Q: How can an antibody cover a surface where exposed aromatic and aliphatic side chains sit among charged ones? The target is the OTU domain of mouse OTU domain-containing protein 4: LYRKLVAKDGSCLFRAVAEQVLHSQSRHVEVRMACIRYLRENREKFEAFIEGSFEEYLKRLENPQEWVGQVEISALSLMYRKDFVIYQEPNVSPSHVTENNFPEKVLLCFSNGNHYDIVYPI

The starting Fv is: VH: QVQLVQSGAEVKKPGASVKVSCKASGYTFTKHAMHWVRQAPGQGLEWMGRIDTRDDTTKYAPRLQDRVTMTRDTSTSTVYMELSSLRSEDTAVYYCARLPDSKGEDYWGQGTTVTVSS VL: DVVMTQSPLSLPVTLGQPASISCKSSQSSGRFSPITIRHWFQQRPGQSPRRLIYKFQPDSSGVPDRFSGSGSGTDFTLKISRVEAEDVGVYYCMQATIFQTTFGQGTRLEIK

Here is the predicted structure of the unmutated complex.
């Protein structure tokens, strides 16, 4: 496995996904807006897992500095039909964060409590 | 008046399959997922999985994933649960349930007893 | 797999007294732990289960105010401020994520 660095900004998850799915990290805004649209269109699947107002949550998500997490990872997995696997520590088994049984995977490395980079198999 | 009406009791041999139906009424069938929960005699509740009746997507309990299949028929507002390669430990009452992820009333079928014995 | 552990498993209570049931999830904490929703279910003798507590609040107006939930992290609790005869049954904690649902093993509440 090798690690490809992603720009350290508030959009790192969407940059990592944009590379894996759209083959360009620069298309990360497109991925973010598609994710927001997917959540809005599928409110019944996600609303229970969000604290507070769903509309306010989506509005905050438009902010590129907003923290993103399991809800967004789940949405992205369903949108692109890829399961997420996240590495955090050397020699520790990765987290299989989504379990949707898709044949393709998105491999990410999470570091410093706030950053994603891309992982590729060798 | 939401109602979930399940098919009748079944007796099966080990290695066979069982398919339990759950007919829903009193609400818009495609707006709510359906869960399956089983309860072995004298035991607690075990979640088996759910099916989203709008788009047919499913999630299954990891212990059962290779043996359980859930399907739906929107024209009859019916959900099916099929469990294959039955074992004696699969003897249980099987419930379908509408369990909202948000606050609100849950509804359960009457239960279907499946007995697996040689 | 996530394991939900309830205690006690058997709870004899004097009518009119409070009762408390504890539930602990084996799910590890951390950034990638799934967001969880926790519920309590009641199963009266001979009946199907019903949801009693959504997160920490009574699920509907039909659930008496004497039932409440609390918790943080991996631990959460059902409390009944004054047990009544109709409260006899088995109580299950439940944890749901976007991916799966897990029930605790149940606590049998009886009037002594």
């Amino acid at each position: 496995l090798y690690r490809k660095l992603v720009a350290k900004d508030g959009s790192c998850l969407f940059r990592a996904v944009a590379e894996q799915v759209l083959h360009s990290q620069s298309r990360h805004v497109e991925v973010r807006m598609a994710c927001i649209r997917y959540l809005r269109e599928n409110r019944e699947k996600f609303e229970a897992f969000i604290e507070g107002s769903f509309e306010e949550y989506l509005k905050r998500l438009e902010n590129p500095q907003e923290w993103v997490g399991q809800v967004e990872i789940s949405a992205l997995s369903l949108m692109y039909r890829k399961d997420f696997v996240i590495y955090q520590e050397p020699n520790v088994s990765p987290s299989h964060v989504t379990e949707n049984n898709f044949p393709e995977k998105v491999l990410l490395c999470f570091s410093n409590g706030n950053h994603y980079d891309i992982v590729y198999p060798i | 008046q939401v109602q979930l009406v399940q098919s009748g009791a079944e007796v099966k041999k080990p290695g066979a399959s069982v398919k339990v139906s759950c007919k829903a009424s009193g609400y818009t069938f495609t707006k709510h997922a359906m869960h399956w929960v089983r309860q072995a005699p004298g035991q607690g509740l075990e979640w088996m999985g759910r099916i989203d009746t709008r788009d047919d997507t499913t999630k299954y309990a990891p212990r059962l994933q290779d043996r359980v299949t859930m399907t739906r028929d929107t024209s009859t507002s019916t959900v099916y649960m099929e469990l294959s390669s039955l074992r004696s430990e699969d003897t249980a009452v099987y419930y379908c349930a509408r369990l909202p992820d948000s606050k609100g009333e849950d509804y359960w079928g009457q239960g279907t007893t499946v007995t697996v014995s040689s | 797999d996530v394991v939900m552990t309830q205690s006690p498993l058997s709870l004899p209570v004097t009518l009119g007294q409070p009762a408390s049931i504890s539930c602990k999830s084996s799910q590890s904490s951390g950034r990638f732990s799934p967001i969880t929703i926790r519920h309590w279910f009641q199963q009266r003798p001979g009946q199907s289960p019903r949801r009693l507590i959504y997160k920490f609040q009574p699920d509907s107006s039909g659930v008496p105010d004497r039932f409440s939930g609390s918790g943080s992290g991996t631990d959460f609790t059902l409390k009944i401020s004054r047990v009544e005869a109709e409260d006899v049954g088995v109580y299950y904690c439940m944890q749901a994520t976007i991916f799966q649902t897990t029930f605790g093993q149940g606590t049998r509440l009886e009037i002594k």

A: It must bury the greasy parts while leaving the charges with partners or water. Every structure and outcome here is computed, and none comes from an experiment. H: and L: mark the antibody's heavy and light chains, target residues have no prefix, and numbering is sequential along each chain.

Q: What do the swaps H:A33Y and L:I98F do?

A: H:Ala33 has no lasting contact, while L:Ile98, in CDR-L3, rests on Phe46 and Phe49. The candidate is predicted to bind far more tightly and becomes the template, the design that further swaps build on. H:Tyr33 lies against Lys45, and L:Phe98 keeps both aromatic partners while reaching Val71 and Ser74. The larger rings plausibly fill unused space, though their contributions cannot be separated.

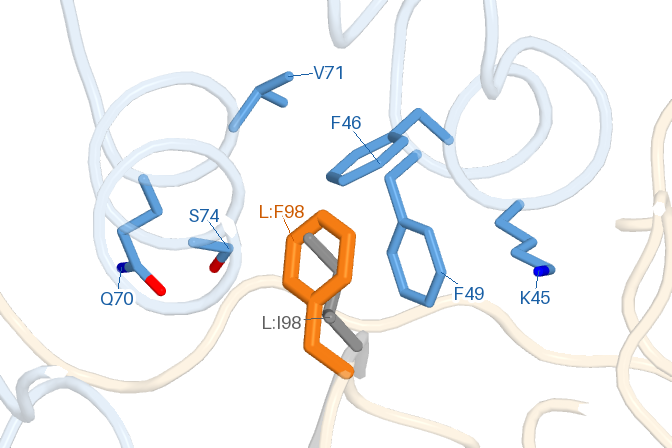
L:I98F beside Phe46, Phe49, Val71 and Ser74, with the old side chain gray, the new one orange and target residues blue. Only one of the repeated predictions is pictured each time, with dashes for its possible hydrogen bonds; only those that persist from model to model count as bonds in the text.

Q: What about H:R54T with H:S102H?

A: H:Arg54 hydrogen-bonds to Tyr38 and Asn42 but sits near the likewise positive Lys45, and H:Ser102 touches Glu47. Predicted binding is about the same, so the template stays. H:Thr54 hydrogen-bonds to Lys45, and H:His102 meets Glu44. Relief from repulsion may offset the lost bonds.

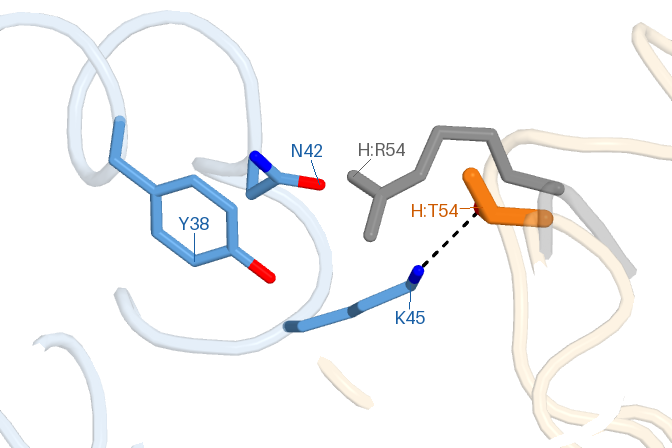
H:R54T beside Tyr38, Asn42 and Lys45.

Q: And H:R54K, L:S33G and L:F98L together?

A: These replace the arginine bonded to Tyr38 and Asn42, a serine with a backbone hydrogen bond to Gln70, and the ring spanning Phe46, Phe49, Val71 and Ser74. This candidate is predicted to bind more weakly and is dropped. H:Lys54 only grazes Lys45, L:Gly33 hardly meets Gln70, and L:Leu98 misses Val71 and Ser74. Any of these losses could contribute.

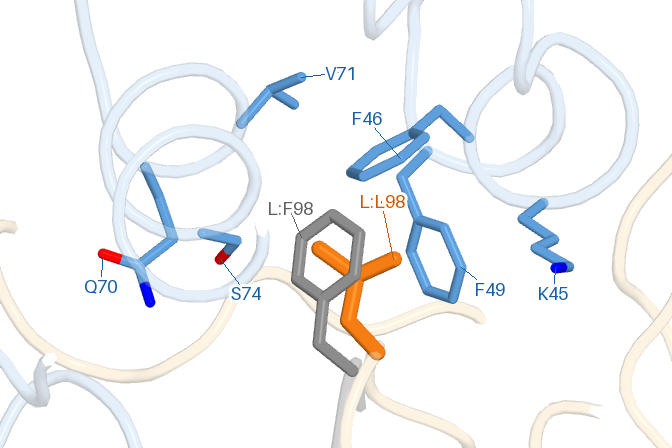
L:F98L among Phe46, Phe49, Val71 and Ser74.

Q: How does H:R54M fare with L:I35Q?

A: H:Arg54 has the same partners, and L:Ile35, in CDR-L1, lies against Phe49 and Gln70, with a backbone hydrogen bond to the latter. The prediction is that this pair probably binds more weakly, and the template stands. L:Gln35 keeps those contacts and adds a bond to Phe49's backbone, but H:Met54 merely brushes Lys45. The added bond may not repay losing arginine's bonds and placing an amide against a greasy ring.

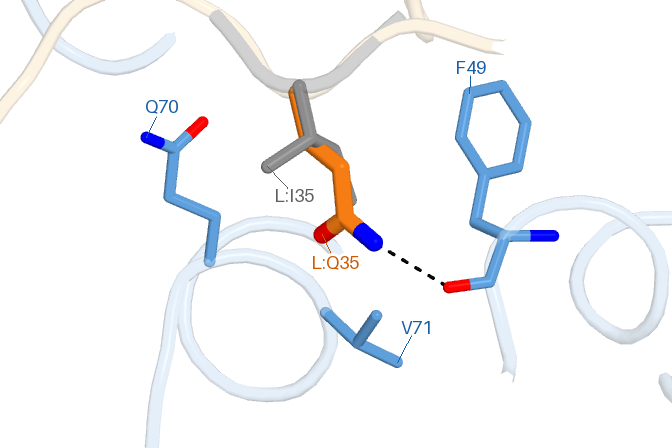
L:I35Q near Phe49, Gln70 and Val71.

Q: What happens with H:K31H and L:F32L?

A: H:Lys31 touches Glu44, while L:Phe32 nestles among Ile86, Gln88, Ser95, Val97 and Phe110. Predicted to bind far more weakly, the candidate is discarded. No reliable bound arrangement emerges, so there are no new contacts to read. Leucine may underfill that largely hydrophobic patch, but the histidine could also be responsible.

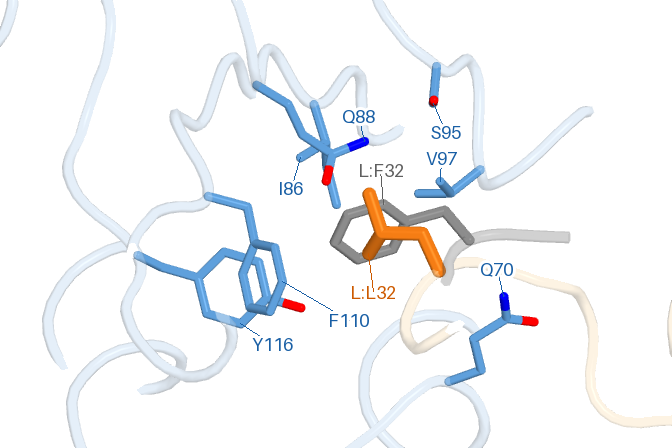
L:F32L with Ile86, Gln88, Val97 and Phe110.

Q: What of H:T57L with H:K103R?

A: H:Thr57, in CDR-H2, skims Arg81, and H:Lys103 has no regular partner. The pair is predicted to bind more tightly and becomes the template. H:Leu57 settles against Asn100 and Phe102, and nearby H:Asp55 gains a salt bridge to Arg81. Since H:Arg103 also lacks a steady contact, leucine's cover of this target loop is the likelier cause, though it is not tested alone.

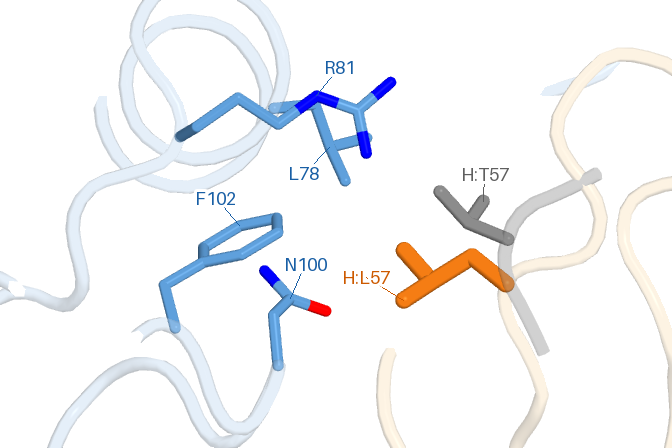
H:T57L beside Arg81, Asn100 and Phe102.

Q: What do L:I35V and L:F98L give?

A: L:Ile35 contacts Phe49 and Gln70, and L:Phe98 spans Phe46, Phe49, Val71 and Ser74. The result is predicted to bind more weakly, so neither swap is kept. L:Val35 loses the backbone bond to Gln70, and L:Leu98 loses Val71. Shrinking both side chains probably loosens the fit around Phe49.

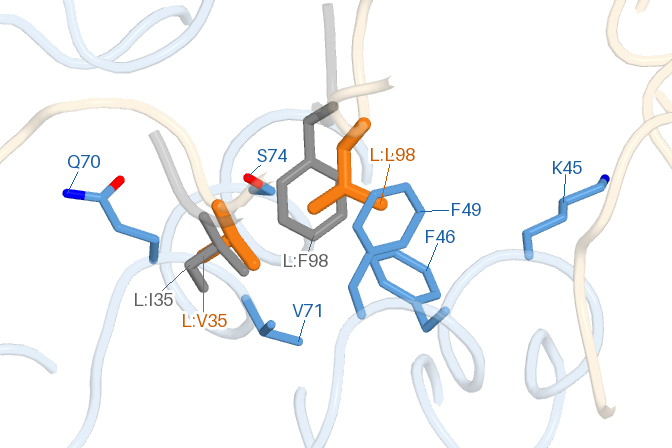
L:F98L and L:I35V around Phe46, Phe49, Gln70 and Val71.

Q: How about H:H32F, L:P34I and L:I37V?

A: H:His32 touches Glu44, L:Pro34 grazes Gln70, and L:Ile37 covers Ala48 and Phe49. With all three swaps, the antibody is predicted to bind more tightly and becomes the template. Each new residue keeps its predecessor's partners, so direct contacts do not explain the gain. However, H:Asp101, in CDR-H3, gains backbone-to-backbone hydrogen bonds with Glu44 and Glu47 and now leans on Lys45, suggesting better seating along that helix.

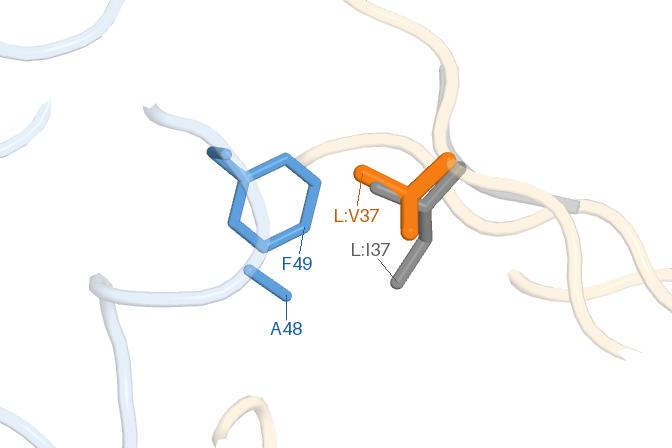
L:I37V beside Ala48 and Phe49.

Q: What follows from H:F32K with L:Y54H?

A: H:Phe32 rests on Glu44, and the framework residue L:Tyr54 on Ala48. This candidate is predicted to bind far more weakly and is set aside. H:Lys32 forms a salt bridge with Glu44, but L:His54 has no lasting contact, H:Asp101 loses its backbone bond to Glu44, and H:Lys59 loses its bonds to Thr98 and Asn100. Charge pairing apparently cannot replace the lost packing and hydrogen bonds, though either swap could be to blame.

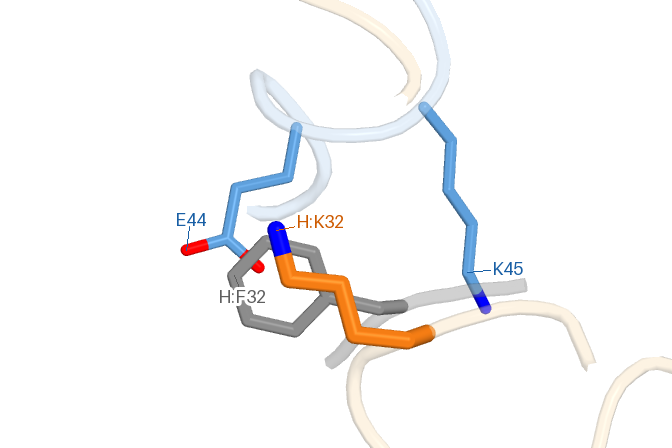
H:F32K beside Glu44 and Lys45.

Q: And L:A96F with L:F98W?

A: L:Ala96 hardly reaches Phe49, while L:Phe98 now contacts Phe46, Phe49, Gln70, Val71 and Ser74. The bulkier candidate is predicted to bind more weakly, leaving the template in place. L:Phe96 covers Ala48 and Phe49, and L:Trp98 hydrogen-bonds to Ser74 but loses Val71. H:Asp101 also loses its backbone bond to Glu44, so the added bulk may shift the antibody.

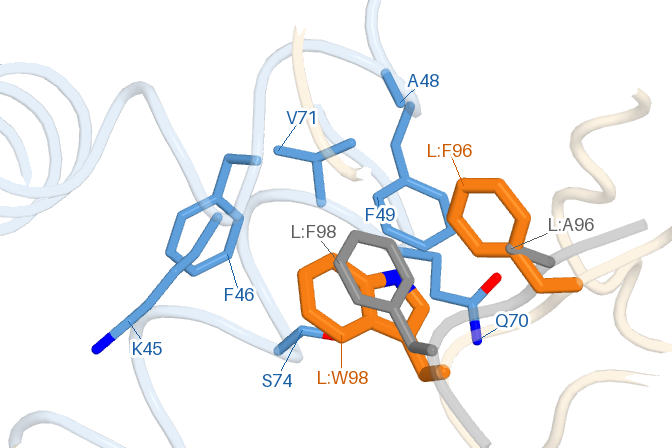
L:F98W and L:A96F near Phe46, Ala48, Phe49 and Ser74.

Q: What is the effect of L:R31H with L:F98S?

A: L:Arg31 only brushes Gln88 and Ser95, whereas L:Phe98 has the broad contact just described. The antibody is predicted to bind more weakly, and both swaps are dropped. L:His31 stays marginal, and L:Ser98 merely grazes Phe49, Gln70 and Ser74. A small polar side chain likely leaves this hydrophobic surface poorly covered.

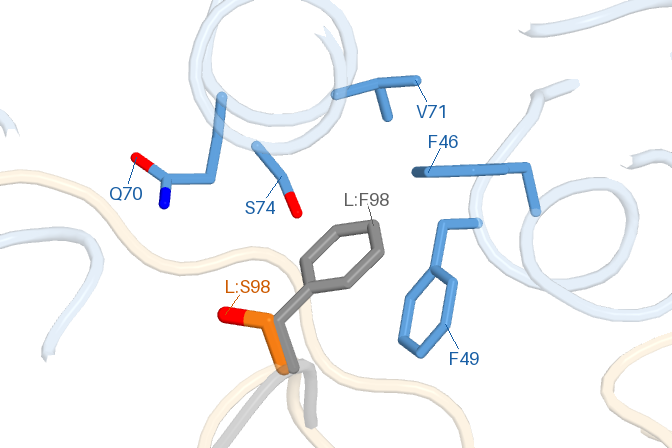
L:F98S among Phe46, Phe49, Gln70 and Ser74.

Q: What about H:R54K with L:R31K?

A: In this template H:Arg54 bonds to Asn42 near Lys45, and L:Arg31 skims Gln88 and Ser95. Predicted binding is essentially unchanged, and the template stays. Both lysines make only glancing contact, which suggests that the Asn42 bond adds little on balance.

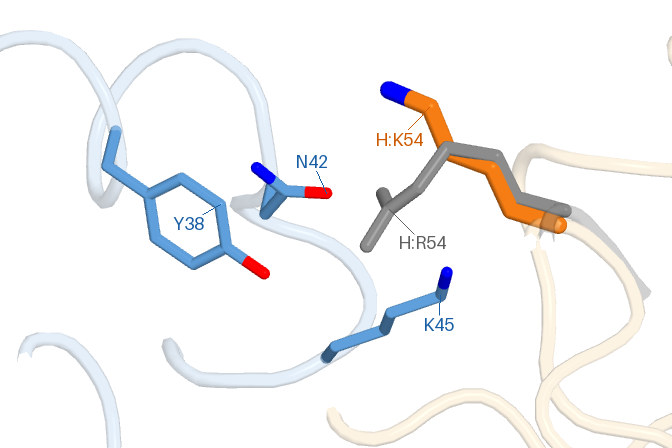
H:R54K near Tyr38, Asn42 and Lys45.

Q: How do H:D101E and L:V37M fare?

A: H:Asp101 bonds backbone to backbone with Glu44, Glu47 and Ala48 and touches Lys45 and Phe49, while L:Val37 covers Ala48 and Phe49. The candidate is predicted to bind more weakly and is not kept. Both new residues retain those partners, leaving the cause unclear. H:Lys59 loses its bond to Thr98's backbone and L:Lys55 its packing against Ala48, so the longer side chains may disturb the fit elsewhere.

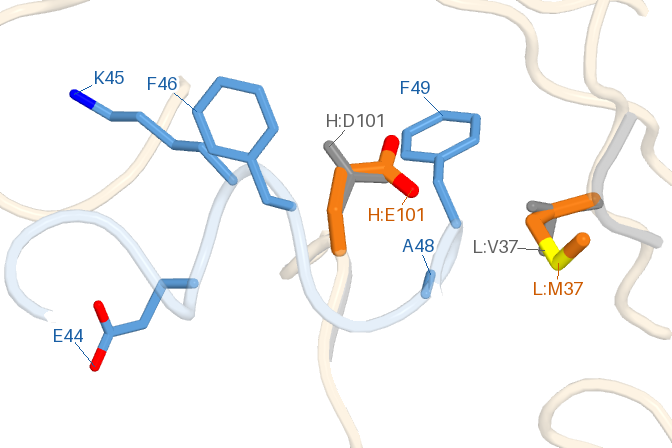
H:D101E and L:V37M beside Glu44, Lys45, Ala48 and Phe49.

Q: What do L:I35V and L:F98L do on the current template?

A: Both existing residues touch Phe49 and Gln70, with L:Phe98 also reaching Phe46, Val71 and Ser74. Here the pair is predicted to bind slightly more weakly, so the template holds. The smaller residues keep all these partners and the backbone bond to Gln70, perhaps explaining the milder penalty than before. Neighboring L:Phe99, however, loses Val97, Thr98 and Glu99.

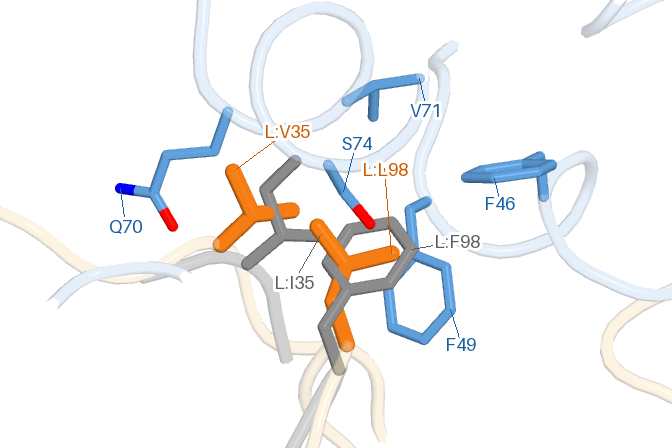
L:F98L and L:I35V with Phe46, Phe49, Gln70, Val71 and Ser74.

Q: Which design is best overall?

A: It carries H:H32F, H:A33Y, H:T57L, H:K103R, L:P34I, L:I37V and L:I98F, and is predicted to bind far more tightly than the start, with a confidently modelled interface. Its sequence is: VH: QVQLVQSGAEVKKPGASVKVSCKASGYTFTKFYMHWVRQAPGQGLEWMGRIDTRDDLTKYAPRLQDRVTMTRDTSTSTVYMELSSLRSEDTAVYYCARLPDSRGEDYWGQGTTVTVSS VL: DVVMTQSPLSLPVTLGQPASISCKSSQSSGRFSIITVRHWFQQRPGQSPRRLIYKFQPDSSGVPDRFSGSGSGTDFTLKISRVEAEDVGVYYCMQATFFQTTFGQGTRLEIK

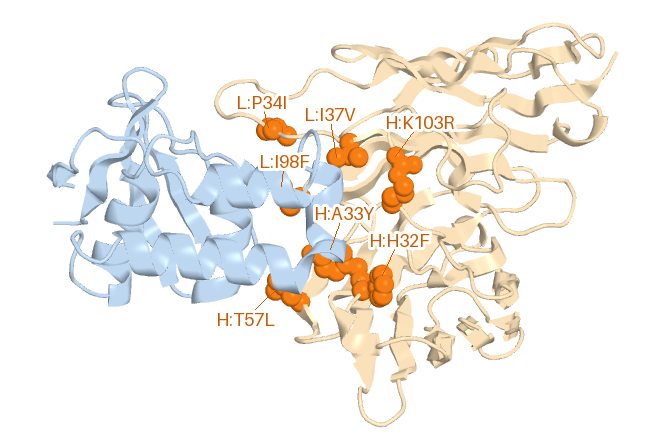
The whole final complex, with the target pale blue, the binder pale orange and side chains that differ from the start as orange spheres.

Q: What does this target want from a binder?

A: The swaps come in groups, so single-position preferences are inferences. The predictions favor L:Phe98 against Phe46, Phe49 and Val71, with aliphatic L:Ile35 and L:Val37 around Phe49, and aromatic L:Phe32 on Ile86, Val97 and Phe110. They also favor rings along the helix from Glu44 to Ala48, supplied by H:Phe32, H:Tyr33 and L:Tyr54, with H:Asp101 bonding to its backbone, and hydrophobic H:Leu57 beside Phe102.

Positions H:54 and L:31 tolerate some change. The predictions disfavor candidates that shrink or enlarge L:Phe98, shrink L:Phe32, lengthen H:Asp101 and L:Val37 together, or trade H:Phe32 and L:Tyr54 for more polar residues, even when a new salt bridge or hydrogen bond appears.